The target was an Arm DNA-binding domain-containing protein from Enterobacteriaceae.

Target sequence: MSRAMNKLSDTLLRKLHGKPAEKNTFYSDGGNLSVKYLTSGKLTWYFTYRAGTGRETRPERIKLGSYPDLSLKAAREKAAQCRTWLAD

Starting binder sequence: SKKEKKLRKAEDKLMEEIWDFEDEVDDMFDKIIAKKKKNGKSAKEAKKIKRNYMRKFANLQKVVKTGSIRAKKAAEKTLKKLKRLAKAQ

Computed backbone of the complex, before any changes:
Amino acid sequence: MSRAMNKLSDTLLRKLHGKPAEKNTFYSDGGNLSVKYLTSGKLTWYFTYRAGTGRETRPERIKLGSYPDLSLKAAREKAAQCRTWLAD
Amino acid sequence: SKKEKKLRKAEDKLMEEIWDFEDEVDDMFDKIIAKKKKNGKSAKEAKKIKRNYMRKFANLQKVVKTGSIRAKKAAEKTLKKLKRLAKAQ
Repeated sequence: MSRAMNKLSDTLLRKLHGKPAEKNTFYSDGGNLSVKYLTSGKLTWYFTYRAGTGRETRPERIKLGSYPDLSLKAAREKAAQCRTWLAD
Repeated sequence: SKKEKKLRKAEDKLMEEIWDFEDEVDDMFDKIIAKKKKNGKSAKEAKKIKRNYMRKFANLQKVVKTGSIRAKKAAEKTLKKLKRLAKAQ
């Protein structure tokens, strides 16, 4: 299992932004942070986690914002905040 | 059990489909609203329609997370109907 973080780059995001995707695609940065690349060319930041306890956990996600309004650096900072909240 | 895991996997997949479609509708209406504001036009009706879709998505998510198997199947049918309506926009 990969524990790599910071897998995304500004170069990749600039390349994708505004260009239509063939299908909605997730690119993971690590640390529960992903960017969703929409068919419209929009890049949307998500934090994903499992909510609940025991056998009743469900996938949940939090929309953090959109690239470039929310930069890669800012998205990583928000994801770190979310990870702190999950650990509590 | 294997049956419980299969059901949960199907529910997770349906949730992802709902989130996928929600994102597409959100993006579509954000573009419509931005264009109306750029042209000096009111965006009130587009915002109202967007809120109605978002309310429907929230209800679908709730049913998938907490509803009976019958209710979840109805939610899947509702999602397909919403997809057809949104494409006709």

All structures and changes in binding were predicted by computation, and none was confirmed by measurement.

The first candidate, K65→I, was a predicted improvement on the starting binder. In the binder's second helix, K65 had formed a salt bridge with target E60. Isoleucine instead rested against target R58, and trading a positive charge for a nonpolar side chain may have suited this arginine-rich surface. Elsewhere, binder E4 gained a salt bridge with target R55 and binder M15 met target P59, while binder W19 lost a backbone hydrogen bond to target R61. This candidate became the working design.

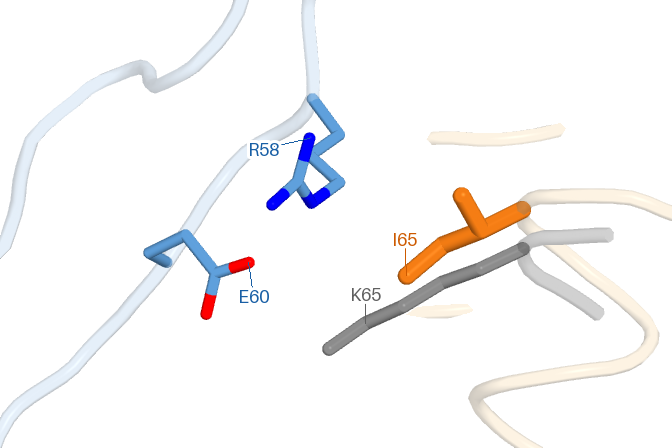
K65→I beside target R58 and E60, with the old side chain gray, the new one orange and target residues blue. Each close-up shows one of several predicted models, with close polar atoms joined by dashes; some don't hold up in repeat predictions, and the text doesn't count them.

The E11→D/K31→G form of the binder was predicted to grip the target more tightly. Both positions lay in the first helix. In the working design, E11 had no stable partner and K31 only grazed target S40; neither new residue made a lasting contact. The contacts did not explain the gain, and neither replacement could be credited alone. Both were carried forward.

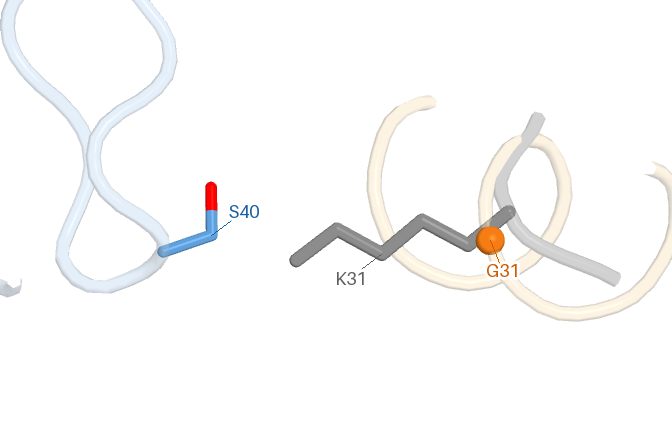
K31→G shown with target S40.

The modelled interaction of the D11→A/D26→M variant lost strength against the working design. Binder position 11 had no regular partner before or after. D26, also in the first helix, had formed salt bridges with target K42 and K63, and the uncharged methionine engaged neither. The missing charge pairs were the likelier cause, although the two replacements were not separated. Neither was kept.

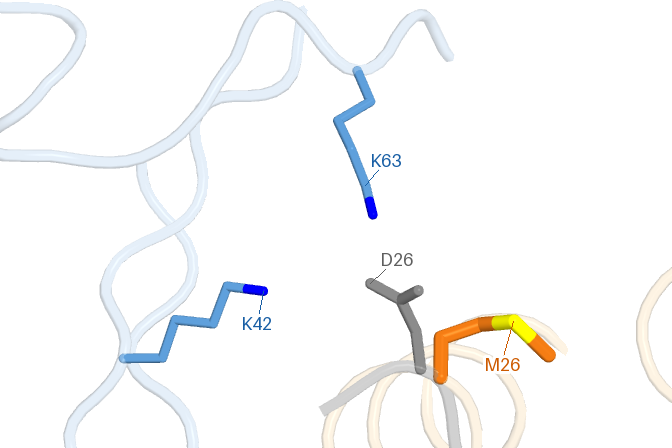
D26→M shown with target K42 and K63.

The I69→P variant was expected to retain roughly the affinity of the working design. This position in the binder's third helix made no persistent contact with either side chain. Proline can disturb a helix, and binder D23 did stop packing against target Y46, but no clear penalty followed. I69 stayed in place.

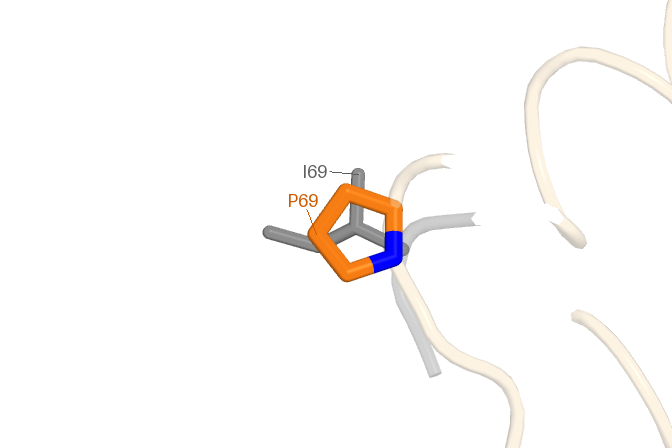
I69→P, with no target residue near enough to be drawn.

With W19→Y/D20→E, the computed association deteriorated sharply. In the first helix, W19 had lain across target P59, E60 and R61, while D20 had made a hydrogen bond to target N24 and a salt bridge with target K36. The variant could not be placed reliably on the target, so its contacts were unknown. Tyrosine offers a smaller ring surface than tryptophan, and glutamate holds its charge farther out than aspartate; either might have spoiled the fit. The pair was discarded.

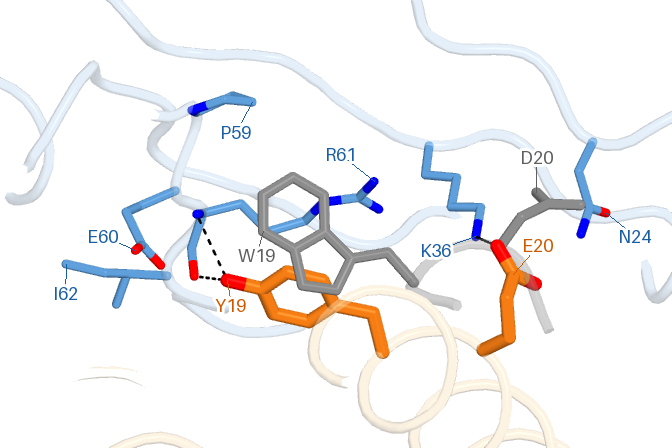
W19→Y/D20→E among target N24, K36, P59, E60, R61 and I62.

Predicted affinity for the E17→D variant stayed about the same. Although it belonged to the first helix, this position did not engage the target with either acid, which probably made the shortening easy to tolerate. Packing between binder D23 and target Y46 again disappeared without evident cost. The working design kept E17.

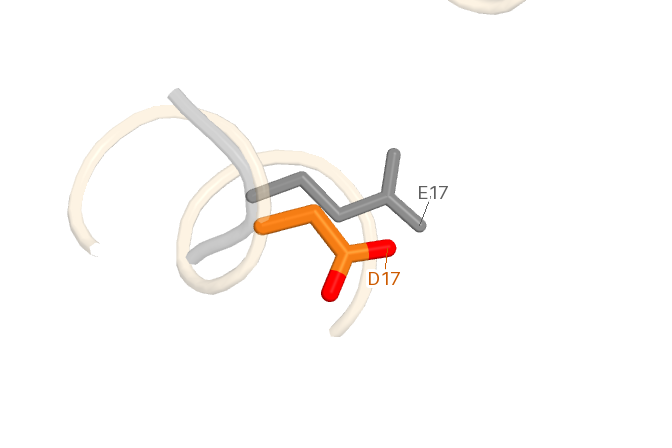
E17→D, with no target residue within drawing range.

The candidate D20→Y/D30→Q was a large predicted regression. These first-helix aspartates had formed salt bridges with target K36 and K42, respectively. The new tyrosine lay against target N24 and L38 and hydrogen-bonded to the backbone of target K23, while the glutamine only brushed target K42. Binder E24 left target N24 for target L38 and T39, and the salt bridges from binder D23 to target K36 and from binder D26 to target K63 were lost. The added contacts apparently could not compensate for a disrupted network of charges, and both replacements were dropped.

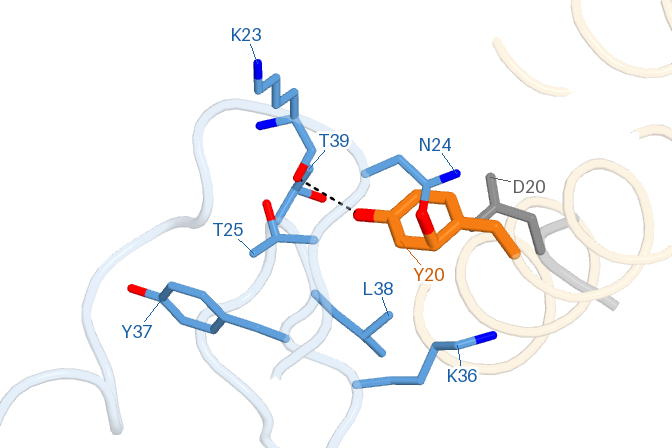
D20→Y with nearby target residues, including K23, N24, K36 and L38.

The E22→R/D23→L form was predicted to hold the target far less tightly. Both first-helix acids had paired with target R61, and D23 had also formed a salt bridge with target K36 and met target Y46 through packing and a hydrogen bond. No dependable bound arrangement emerged for the variant. Arginine would bring like charges together, and leucine could supply neither a charge nor a side-chain hydrogen bond, so either could have been responsible. The working design was unchanged.

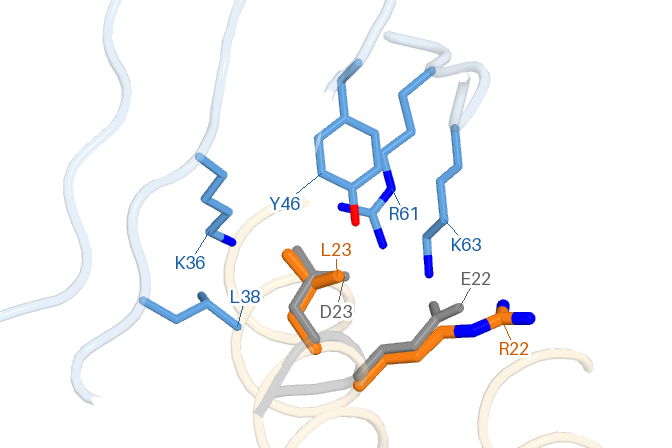
E22→R/D23→L laid onto the earlier design's pose, with target K36, L38, Y46, R61 and K63.

The interaction made by the R8→T variant was computed to be weaker than that of the working design. Early in the first helix, R8 had made only glancing contact with target R50 and T57. Threonine had no settled partner, though binder L7 gained packing against target R58. The contacts offered little explanation; threonine's lower preference for helices was one possibility. R8 was retained.

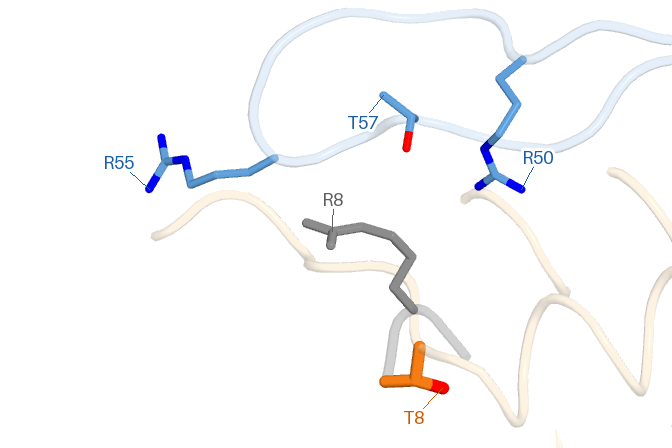
R8→T shown with target R50, R55 and T57.

The D27→N/I65→E variant was expected to lose much of its affinity. D27, in the first helix, had packed against target L38 and K42 and hydrogen-bonded to target S40. I65, in the second, was then only lightly touching target R58 and E60. The variant's position on the target was uncertain. Asparagine removed a negative charge near target K42, while glutamate introduced one near the acidic target E60, and either could have been unfavorable. Neither was adopted.

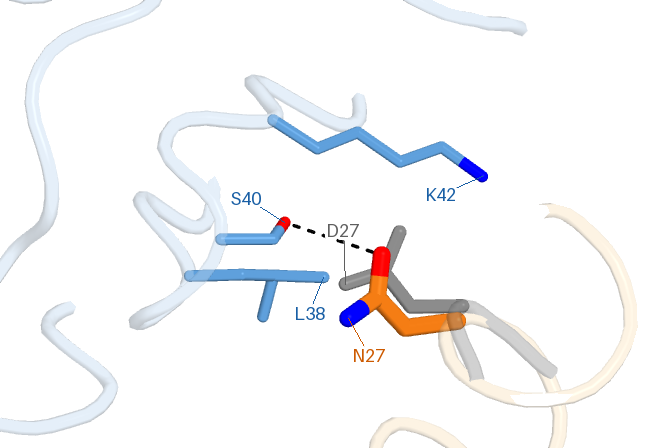
D27→N shown with target L38, S40 and K42.

With E16→Y, the modelled association improved. The glutamate, in the first helix, had lacked a stable partner, whereas tyrosine settled against target P59. Aromatic rings pack well on proline, and this one, about a helical turn from binder W19, plausibly widened an existing nonpolar patch. Binder D23 lost its packing against target Y46, but the candidate became the working design.

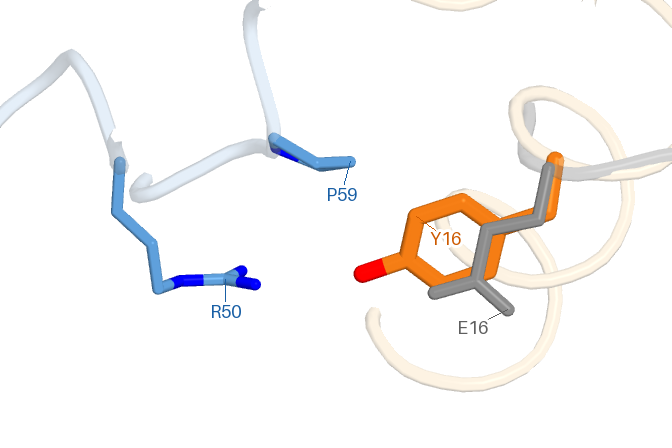
E16→Y shown with target R50 and P59.

Predicted affinity for the D12→E variant was essentially unchanged. At this first-helix position, both acids formed a salt bridge with target R50 and lay against target P59, suggesting room for either length. Binder D23 gained contact with target L38, and binder R8 no longer sat near the like charge of target R50. Against that, binder E4 lost its salt bridge with target R55, and binder M15 its contact with target P59. The working design kept D12.

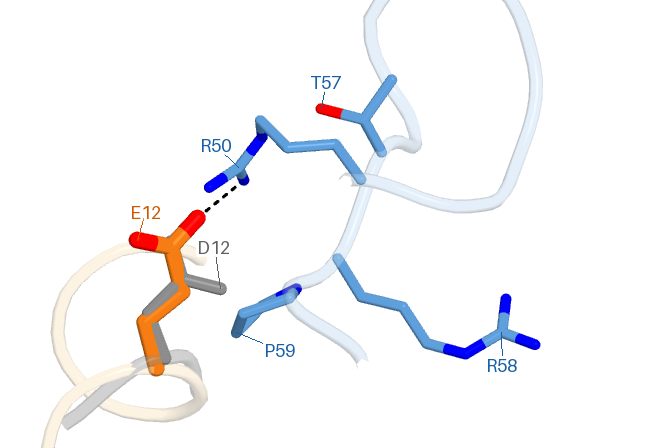
D12→E among target R50, T57, R58 and P59.

The candidate R8→E/W19→D was a severe predicted regression. In the first helix, R8 had been close to the similarly charged target R50, and W19 had covered target P59, E60 and R61. No trustworthy placement was found for the variant. An acid at binder position 8 might in principle have relieved repulsion, so suspicion fell mainly on exchanging a broad indole ring for a small carboxylate, though that effect was not isolated. Both replacements were set aside.

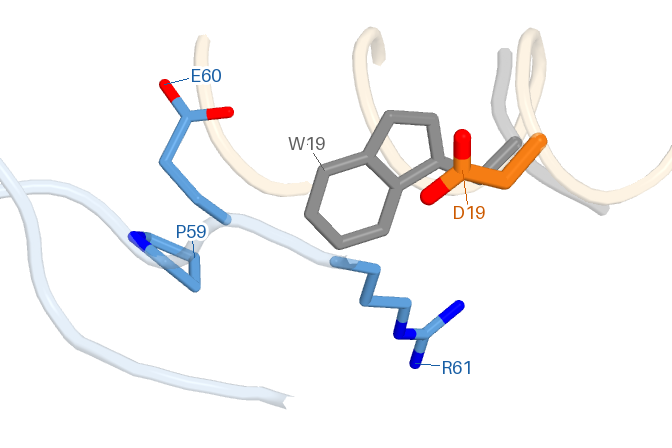
W19→D shown with target P59, E60 and R61.

The D26→W form of the binder was predicted to grip the target less tightly. The first-helix aspartate had made salt bridges with target K42 and K63, which tryptophan merely skimmed. Binder D27 picked up a salt bridge with target K42, apparently too little to compensate. Together with the earlier methionine candidate, this suggested that charge served better than nonpolar bulk beside these lysines. D26 remained.

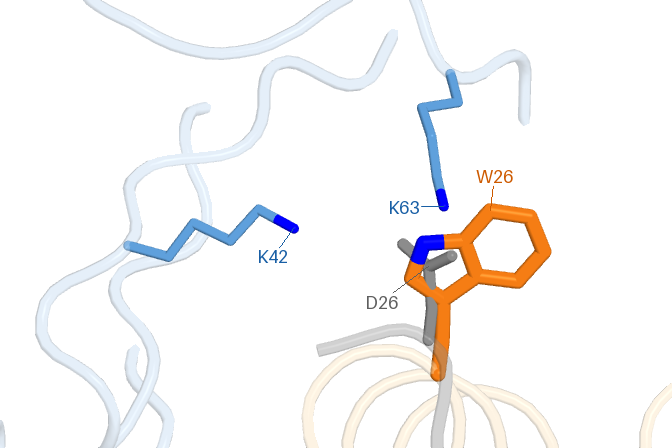
D26→W shown with target K42 and K63.

The computed interaction of the S1→D/Y16→M variant lost strength. S1, in the loop at the binder's amino terminus, had brushed target R55, and Y16 had rested on target P59. Neither new residue maintained a contact. A flexible methionine was probably a poorer partner for proline than a flat ring, in keeping with the earlier gain from tyrosine, although the terminal replacement may have contributed. The pair was not kept.

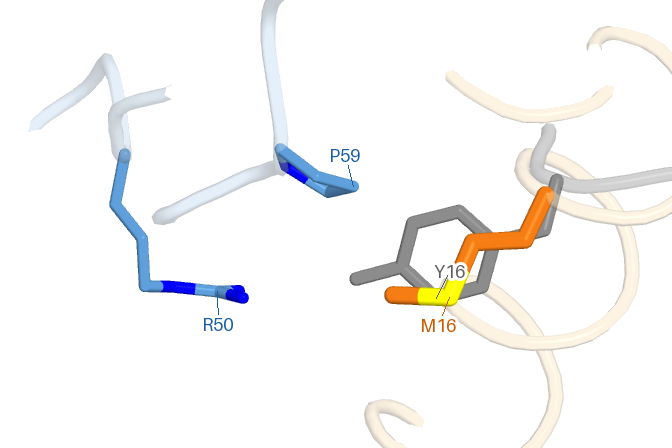
Y16→M shown with target R50 and P59.

The E24→S/K56→Q variant was expected to gain affinity for the target. In the first helix, serine preserved the hydrogen bond that glutamate had made to target N24. In the second, neither lysine nor glutamine at position 56 engaged the target. A shorter side chain may have made the bond with less loss of flexibility, but the contacts did not reveal which replacement helped. Both entered the working design.

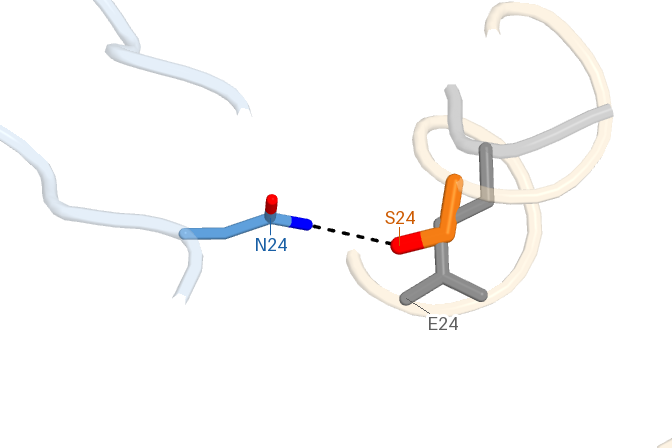
E24→S shown with target N24.

With Y16→A/W19→D, the predicted association worsened greatly. Both first-helix rings had contacted target P59, with W19 extending over target E60 and R61, and the variant had no reliable bound position. Alanine and aspartate presumably offered too little surface to cover this patch. Every candidate that replaced W19 had fared far worse, though always alongside a second replacement. Both aromatic residues were retained.

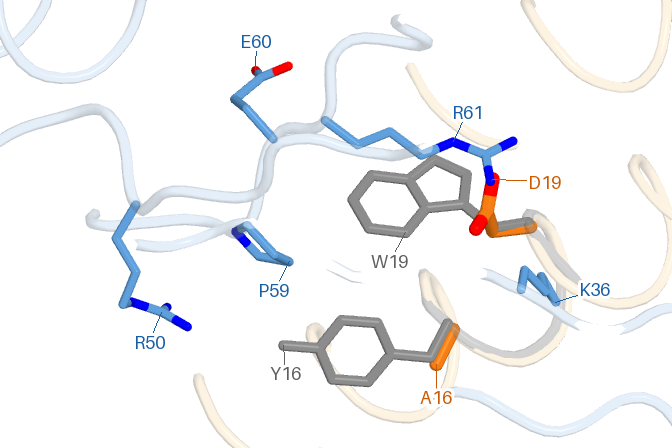
Y16→A/W19→D laid onto the earlier design's pose, with target K36, R50, P59, E60 and R61.

Predicted affinity for the D12→N/I65→Q variant went down. In the first helix, asparagine kept the aspartate's packing against target P59 but lost its salt bridge with target R50. In the second, glutamine lay against target R58 as isoleucine had, and added a hydrogen bond to target E60. Because glutamate had been tolerated at binder position 12, the lost charge was a plausible cause, but a cost from the glutamine could not be excluded. Neither replacement was carried forward.

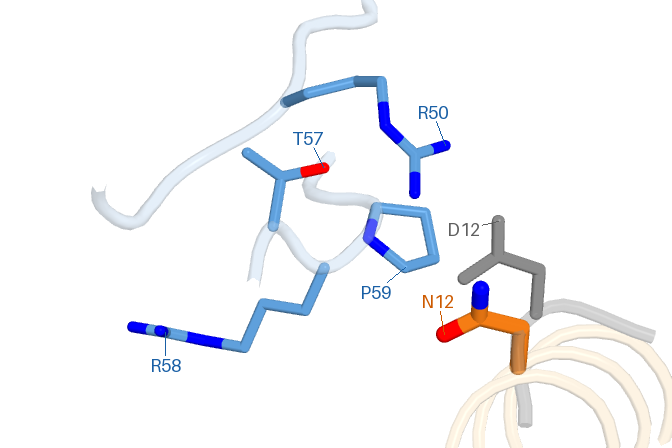
D12→N among target R50, T57, R58 and P59.

The best design overall carried E11→D/E16→Y/E24→S/K31→G/K56→Q/K65→I. It was predicted to bind far better than the starting binder, and its interface was modelled with confidence.

Final binder sequence: SKKEKKLRKADDKLMYEIWDFEDSVDDMFDGIIAKKKKNGKSAKEAKKIKRNYMRQFANLQKVVITGSIRAKKAAEKTLKKLKRLAKAQ

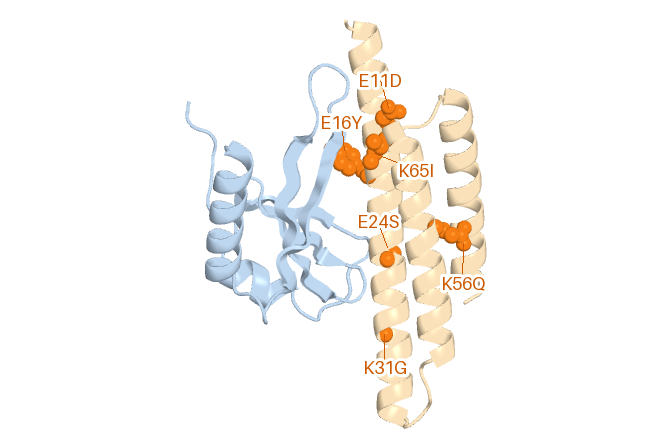
The whole final complex, with the target pale blue, the binder pale orange and side chains that differ from the start as orange spheres.

The predictions favored a binder whose first helix presented a run of acids to the target's lysines and arginines. Binder E4 paired with target R55, and binder D12, where glutamate served about equally, with target R50. Binder D20, E22 and D23 together engaged target K36 and R61, while binder D26 and D30 reached target K63 and K42. Hydrogen bonds ran from binder D20 and S24 to target N24, from binder D23 to target Y46, and from binder D27 to target S40.

Alongside these polar contacts, the predictions favored aromatic rings at binder positions 16 and 19, joining binder M15 around target P59, and isoleucine over lysine at binder position 65, against target R58. They disfavored threonine at binder position 8 and nonpolar bulk at 26. On the evidence of paired replacements, they also argued against giving up W19, altering D20 or neutralizing the binder's interface acids, even where new contacts appeared in exchange.